# A helical minibinder against RPAP2

A tryptophan marked one edge of the binding site on the target, the RNA polymerase II subunit B1 CTD phosphatase RPAP2 homolog from Diptera. Nearby ran a helix of mixed hydrophobic and basic residues, and another rich in acids. The binder was an 82-residue miniprotein with two helices.

Target sequence: MEPRARSKSPKPKSPKSKRAAIMRQLRKMNEEQLRAAILKKKECNAKAAKIVEKLLDPIEDEKDLLKVLPDINQEHYQDIVEERAIMKICGFPLCKEQLGEIPKQKYHISSSSTKIYDLTERKHFCSGKCFKSSNYLKMQLLTSPLWLRDQEEIPEFKLLSLN

Starting binder: QEDDASASNALSMLFYLLWMADIMMRRFRRRRRRRRAGAGGDNDEFRRALEEAAEEEEEEEEEELELLLALIEREFRLEEEQ

In silico complex, binder last:
Amino acid sequence: MEPRARSKSPKPKSPKSKRAAIMRQLRKMNEEQLRAAILKKKECNAKAAKIVEKLLDPIEDEKDLLKVLPDINQEHYQDIVEERAIMKICGFPLCKEQLGEIPKQKYHISSSSTKIYDLTERKHFCSGKCFKSSNYLKMQLLTSPLWLRDQEEIPEFKLLSLN
Amino acid sequence: QEDDASASNALSMLFYLLWMADIMMRRFRRRRRRRRAGAGGDNDEFRRALEEAAEEEEEEEEEELELLLALIEREFRLEEEQ
Repeated sequence: MEPRARSKSPKPKSPKSKRAAIMRQLRKMNEEQLRAAILKKKECNAKAAKIVEKLLDPIEDEKDLLKVLPDINQEHYQDIVEERAIMKICGFPLCKEQLGEIPKQKYHISSSSTKIYDLTERKHFCSGKCFKSSNYLKMQLLTSPLWLRDQEEIPEFKLLSLN
Repeated sequence: QEDDASASNALSMLFYLLWMADIMMRRFRRRRRRRRAGAGGDNDEFRRALEEAAEEEEEEEEEELELLLALIEREFRLEEEQ
């Protein structure tokens, strides 16, 4: 009768065994908490999607714009800018100017210059003012998960003053 | 004492994993949206394409939710067998 423990090799846990133990603890920590976190993620994402859709149209009141910023992150804001630009509207949500004609090839590599200028982001705006104002606002937005916002300090978002 | 700062750490790890998955899926969906909408030059067509994409993406999120919940239930069943 051979000891089964020796043939089974009761070695210290392999890396795969440690991962399995960690995953088991995650499950034990609280199925209800896990379900709640997943549902909260869905709710936060749905709210952000509605804000993005709303801001594809120009918004006139600055207070209304600032009010929704806590519920989106920088990537949502970038979607707004780019999708407005596709529709030929200035990417800055407070602006209602149309984007002008965009030359197919506005820049070229000069034989005397070694620089290639990338104006991809500037092309989303009707003017340098809107470009600067939009960047100033965007950089204040959070990059953290939306479902953690009730546990974080939300900055007071400010619009760029051009005086 | 067993170092089971585990409940707080595990919850934080879960939130981080959900965040990474969310970022990846959002970027994938954005690229797909732009590719599918790019054929038209008409703003009305573009808006309609965005609305259709939003509906499709909502269905995908619902499927992802159901899949995630099923995986949790499956892991709980396997733990009972152990």

All structures and binding outcomes here were computational predictions, and none was measured by experiment. Each round applied one or more mutations to the running best and compared the variant with it.

## Contacts along the binder's second helix

Round 1 introduced I72K where the binder's isoleucine had packed against the target's L34. The calculation disfavored it and found no reliable binding pose. A charged lysine was probably a poor partner for the leucine surface that the branched hydrocarbon had covered.

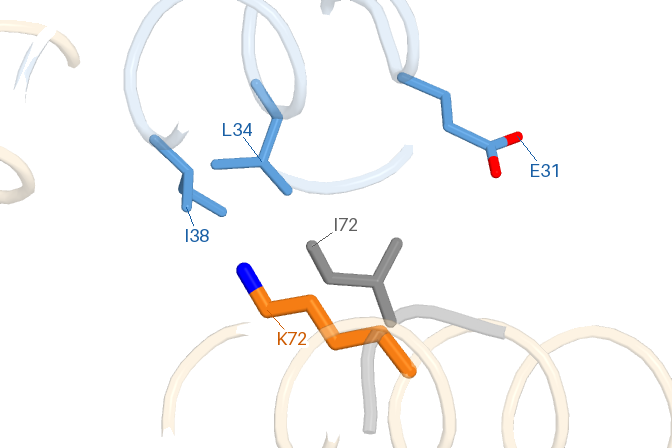
I72K is shown near target E31, L34 and I38, with the old side chain gray, the new one orange and target residues blue. Throughout, dashed lines are the polar contacts of just the one model drawn; the discussion ignores those that don't recur across predictions.

In round 2, R47N replaced a binder arginine that formed a salt bridge with target D57 and lay against M87. Predicted affinity was lower, and the complex could not be modelled with confidence. Asparagine is short and neutral, so it plausibly lacked both the reach and the charge for those contacts.

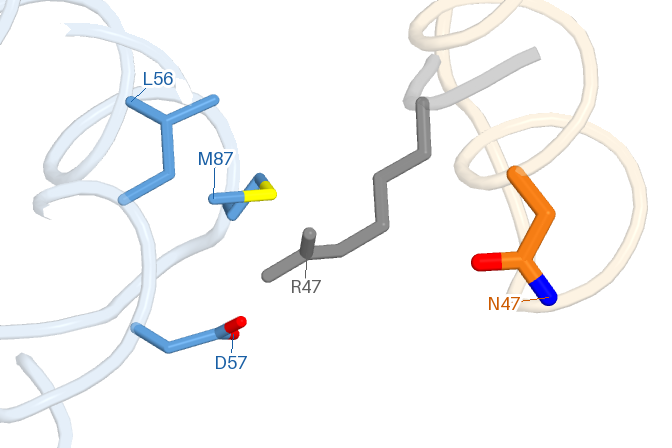
R47N is shown with target L56, D57 and M87.

Round 3 made the mutation L65F at a binder leucine resting on target I38. The variant scored above the starting design and became the running best. The phenylalanine kept I38 and also reached the target's L39 and K42. Its broad ring apparently covered more of this helix, where even a lysine offers hydrocarbon to pack against.

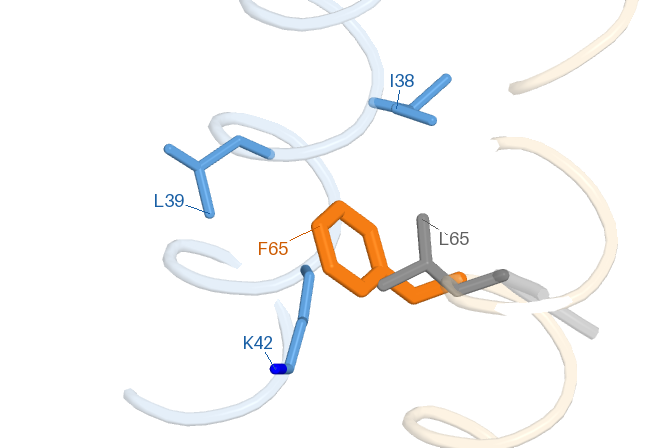
L65F is shown beside target I38, L39 and K42.

## Around the target's hydrophobic and basic helix

The same substitution came to the binder's first helix in round 4, as L18F, where leucine had leaned on target K41. This variant scored below the running best. The ring still touched K41 but gained no partner, while binder F65 lost target L39. The extra bulk may have disturbed the neighboring packing.

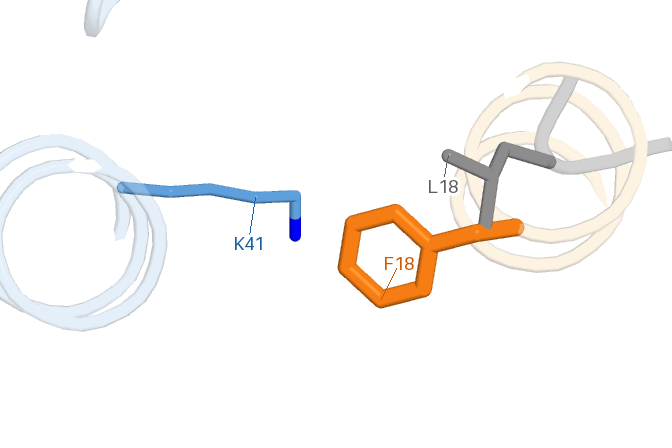
L18F is shown next to target K41.

Round 5 tried S8D at a binder serine with no lasting target contact. Predicted affinity fell. The aspartate found no partner either. Elsewhere, binder F46 gained contact with target E83, but binder F15 left target A37 and binder R27 lost its salt bridge to target E75. The contacts did not reveal how the mutation caused these distant changes.

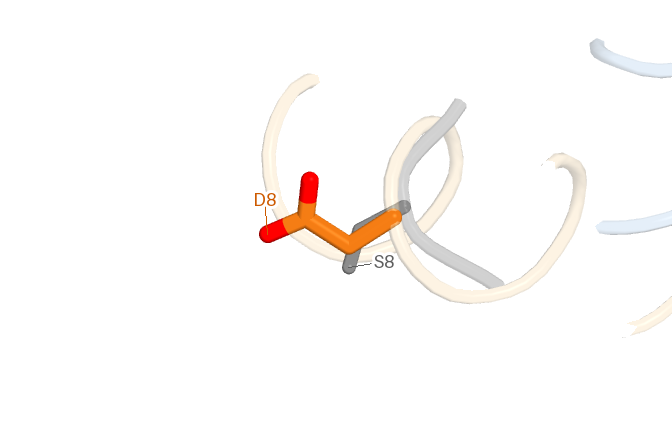
S8D is shown with no target residue close enough to draw.

Round 6 combined L18G with E73S. In the running best, binder L18 packed on target K41, while binder E73 only grazed target E31 and R35. The pair was strongly disfavored by the calculation and yielded no dependable pose. Glycine removes side-chain packing and tends to loosen a helix, which made L18G a reasonable suspect, but neither mutation was tested alone.

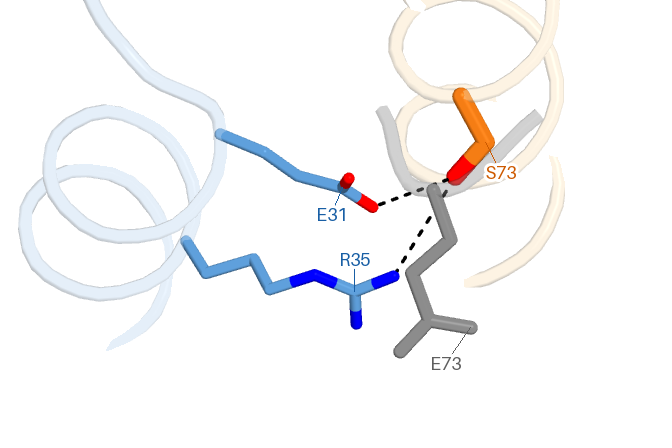
E73S is shown near target E31 and R35.

In round 7, S12E, at a binder serine without a steady partner, accompanied L18F, again replacing the leucine on target K41. The variant scored below the running best. E12 stayed free, and F18 now lay against target L34, I38 and W147, the tryptophan at the site's edge. Binder F46 picked up target E83, but the binder's F15, D22 and R27 lost their respective contacts with target A37, N45 and E75. Together with round 4, this suggested that a ring at position 18 was accommodated at the expense of other contacts.

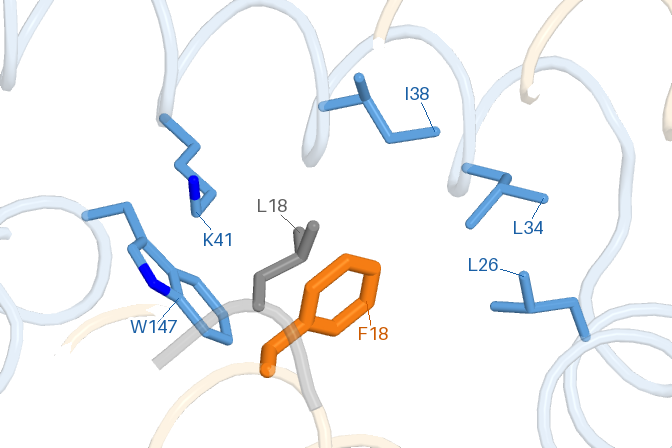
L18F is shown among target L26, L34, I38, K41 and W147.

Round 8 paired E62G with F76Y. The binder's glutamate had formed a salt bridge with target K42, and its phenylalanine had rested on target N30 and E31. Predicted affinity was much lower, with no trustworthy pose. The lost charge pair, a more flexible helix or the added hydroxyl could each have contributed.

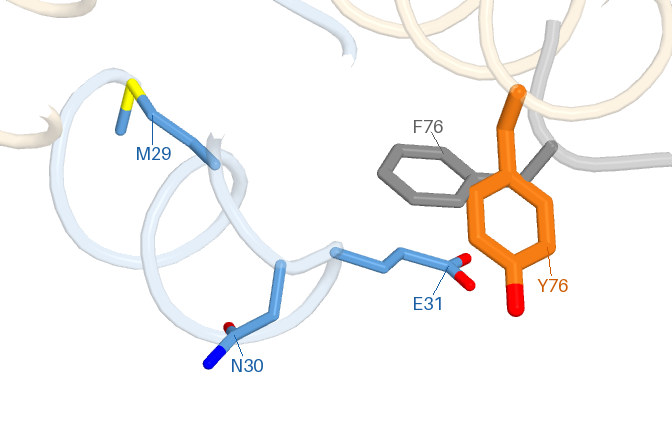
F76Y is shown with target M29, N30 and E31.

## The target's tryptophan and acidic helix

Round 9 introduced W19E, replacing the binder tryptophan that packed against target P145 and W147. The variant scored far below the running best and could not be placed confidently. Proline and tryptophan present ring surfaces well suited to an aromatic partner. Glutamate probably failed to cover them and brought a charge that prefers water.

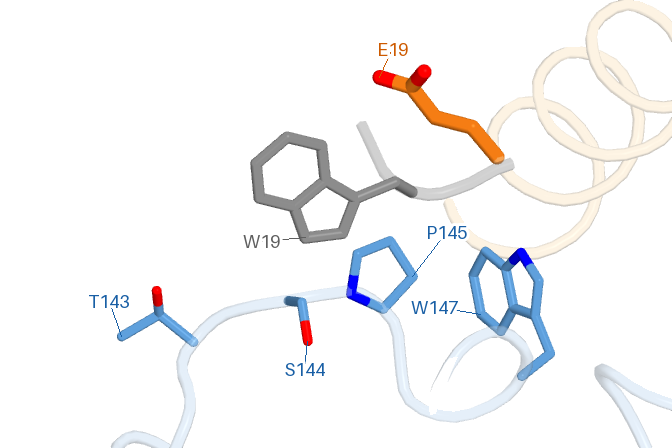
W19E is shown beside target T143, S144, P145 and W147.

R30M and E73V came together in round 10. Binder R30 had made a salt bridge with target D79, whereas binder E73 merely brushed target E31 and R35. The calculation strongly disfavored the pair, and no convincing pose emerged. Removing a positive charge opposite the acidic helix was one plausible cause. Valine is also a poor helix former, however, and the two effects could not be separated.

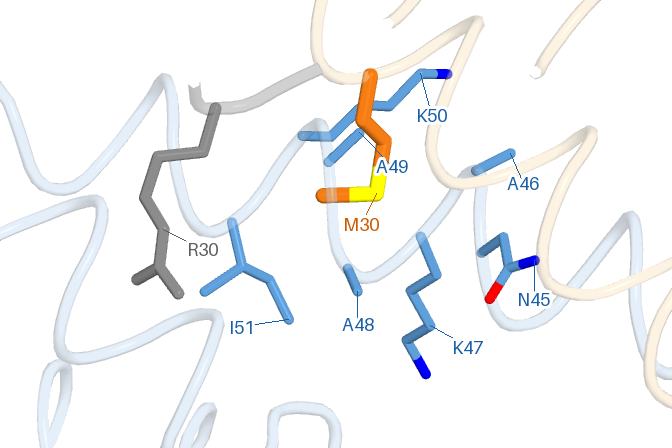
R30M is shown with target N45, A46, K47, A48, A49, K50 and I51.

Round 11 tested R33M on a binder arginine that bridged to target E83. Predicted affinity was about the same, and the running best was retained. The methionine made no steady target contact, and the binder adopted a different pose. The salt bridge thus seemed dispensable in this design, although the altered pose complicated the comparison.

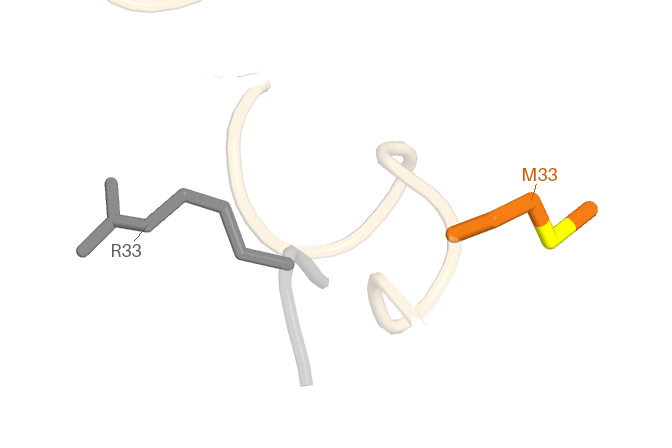
R33M is shown with no target residue near enough to draw.

## The binder's first helix and its neighbors

Round 12 joined A10G to E62Q, changing a binder alanine that touched target M29 and the glutamate paired with target K42. The variant scored far below the running best, without a reliable pose. Glutamine keeps roughly the shape of glutamate but lacks its charge. As in round 8, the K42 salt bridge may have mattered, though here too a new glycine could have weakened a helix.

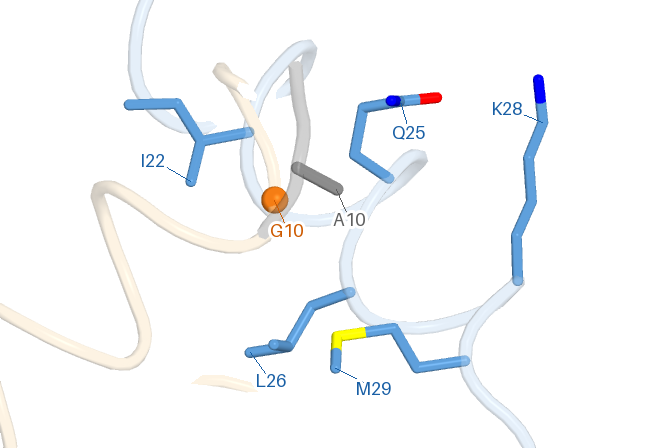
A10G is shown near target I22, Q25, L26, K28 and M29.

Round 13 applied S12E alone, at the binder serine that had no regular contact with the target. The calculation showed no real preference, so the mutation was not carried forward. The glutamate likewise engaged nothing. This pointed to L18F as the likelier cause of the decline in round 7.

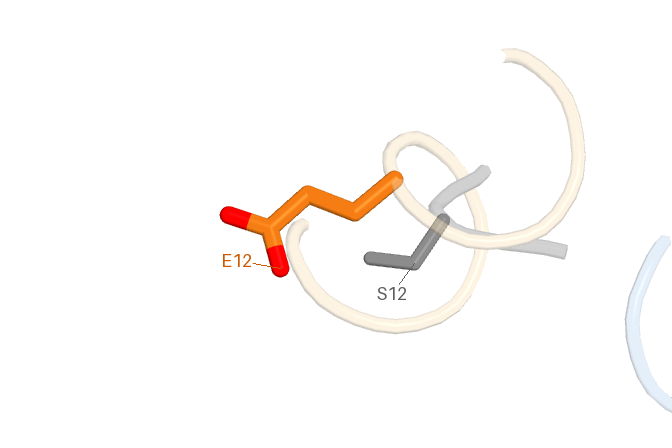
S12E is shown without any target residue in drawing range.

Round 14 brought F15M and A37F. Binder F15 had packed on the target's A37, W147 and L148, while the binder's own A37 had no steady partner. Predicted affinity was much higher, and both mutations entered the running best. M15 lay against target A37, I38, K41 and W147, and F37 reached target I86. Binder L11 also gained target L34, and binder I23 and R27 packed on target E75.

Flexible methionine may have fitted between the target's helix and its tryptophan better than a rigid ring, while F37 added hydrophobic contact at the other end of the site. Neither mutation was isolated, so the gain belonged to the pair.

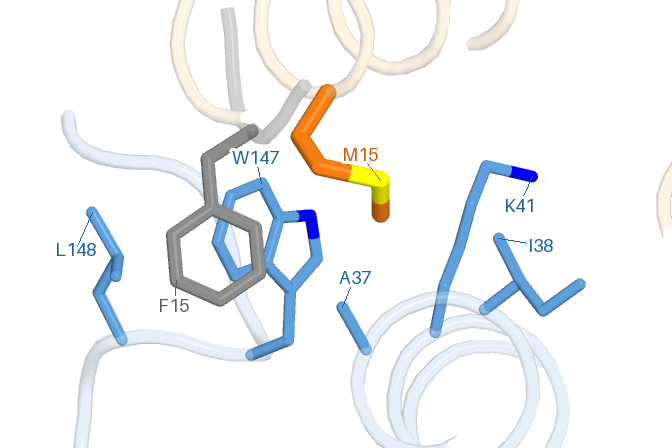
F15M is shown among target A37, I38, K41, W147 and L148.

Round 15 shortened the binder leucine now resting on target L34, through L11A. This was heavily disfavored by the calculation. The alanine barely reached target M29, and the pose shifted. Binder L14 took over target L34, and binder L18 met target A37 and W147, but the binder's M15, W19 and I23 lost target K41, S144 and E75, respectively. The leucine had probably helped hold the whole helix in register.

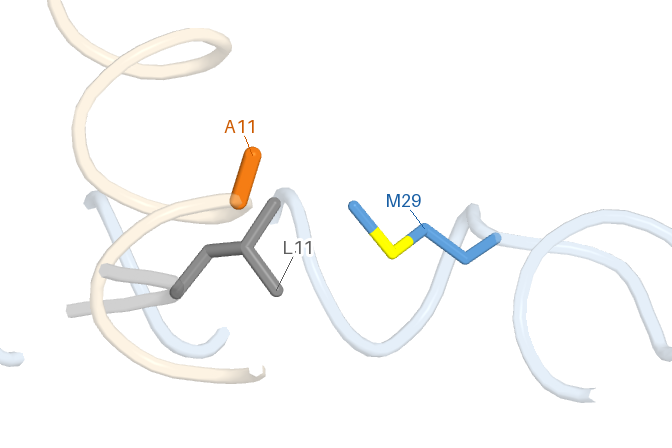
L11A is shown near target M29.

## The flanks of the site

Round 16 combined R33M with L50Y. In the running best, binder R33 formed salt bridges with target D79 and E83 and packed on E83 and I86, while binder L50 also touched E83. The variant scored far below that design. M33 only skimmed I86, and Y50 remained on E83. Binder R27 lost its packing on target E75, and binder E61 its packing on target N45.

Round 11 did not settle which mutation was responsible, because R33 had since become more extensively engaged. Its lost charge, the bulk of tyrosine, or both could have been costly.

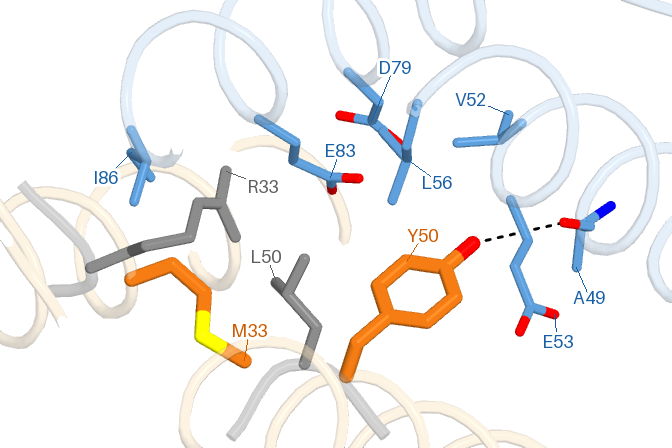
L50Y and R33M are shown with target A49, V52, E53, L56, D79, E83 and I86.

In round 17, A7N replaced a binder alanine in faint contact with target N30. Predicted affinity dropped sharply. The asparagine only grazed target K28 and M29. The binder's M13, L14 and R34 gained packing on target Q25, L26 and E82, respectively, while its L11, I23 and R30 lost packing on target L34, E75 and D79. Asparagine favors helices less than alanine does and may have unsettled this segment, though its own slight contacts explained little.

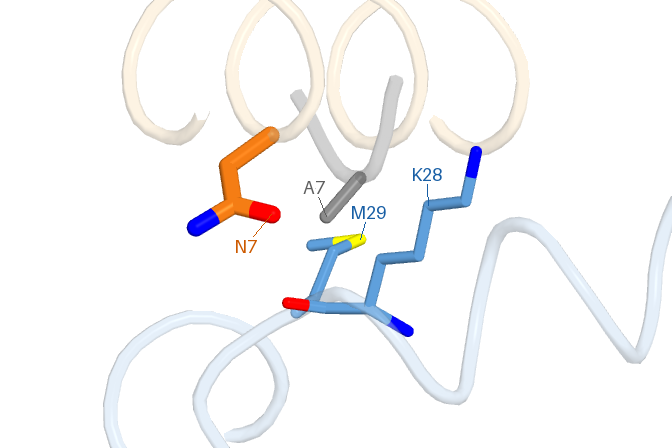
A7N is shown beside target K28 and M29.

## The whole interface

The best design overall was that of round 14, carrying L65F, F15M and A37F. It scored far above the starting binder, and its interface was predicted with confidence.

Final binder: QEDDASASNALSMLMYLLWMADIMMRRFRRRRRRRRFGAGGDNDEFRRALEEAAEEEEEEEEEEFELLLALIEREFRLEEEQ

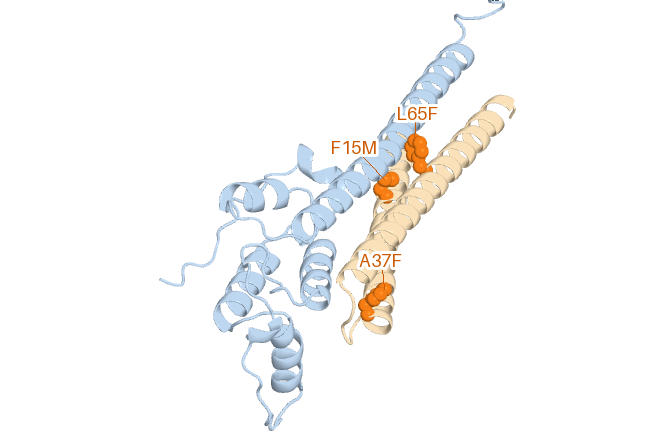
The final complex is shown with the target pale blue, the binder pale orange and the side chains that differ from the start as orange spheres.

The predictions favored hydrophobic coverage of the target helix from L34 to K42, with size chosen position by position. On the binder, that meant leucine at 11 and 18, isoleucine at 72 and phenylalanine at 65. They also favored tryptophan at binder position 19, beside the target's P145. Methionine at 15, against target W147, and phenylalanine at 37, against target I86, were favored as a pair.

Complementary charges surrounded this packing in the best model. Binder arginines 26, 27, 30, 33 and 34 faced the target's E75, D79, E82 and E83, and binder R47 paired with target D57. The binder's D22, E61, E62 and E64 met the target's K41 and K42. Among these, only R47 was supported by a mutation made alone, and R33 had been replaceable in an earlier design.

The calculations argued against charges at binder positions 19 and 72, a ring at 18, alanine at 11 and asparagine at 47. Every variant with a new glycine also scored far lower, though each carried a second mutation. Near the binder's N-terminus, the predictions favored keeping A7 and S8 over asparagine and aspartate, even though these positions had little or no contact with the target.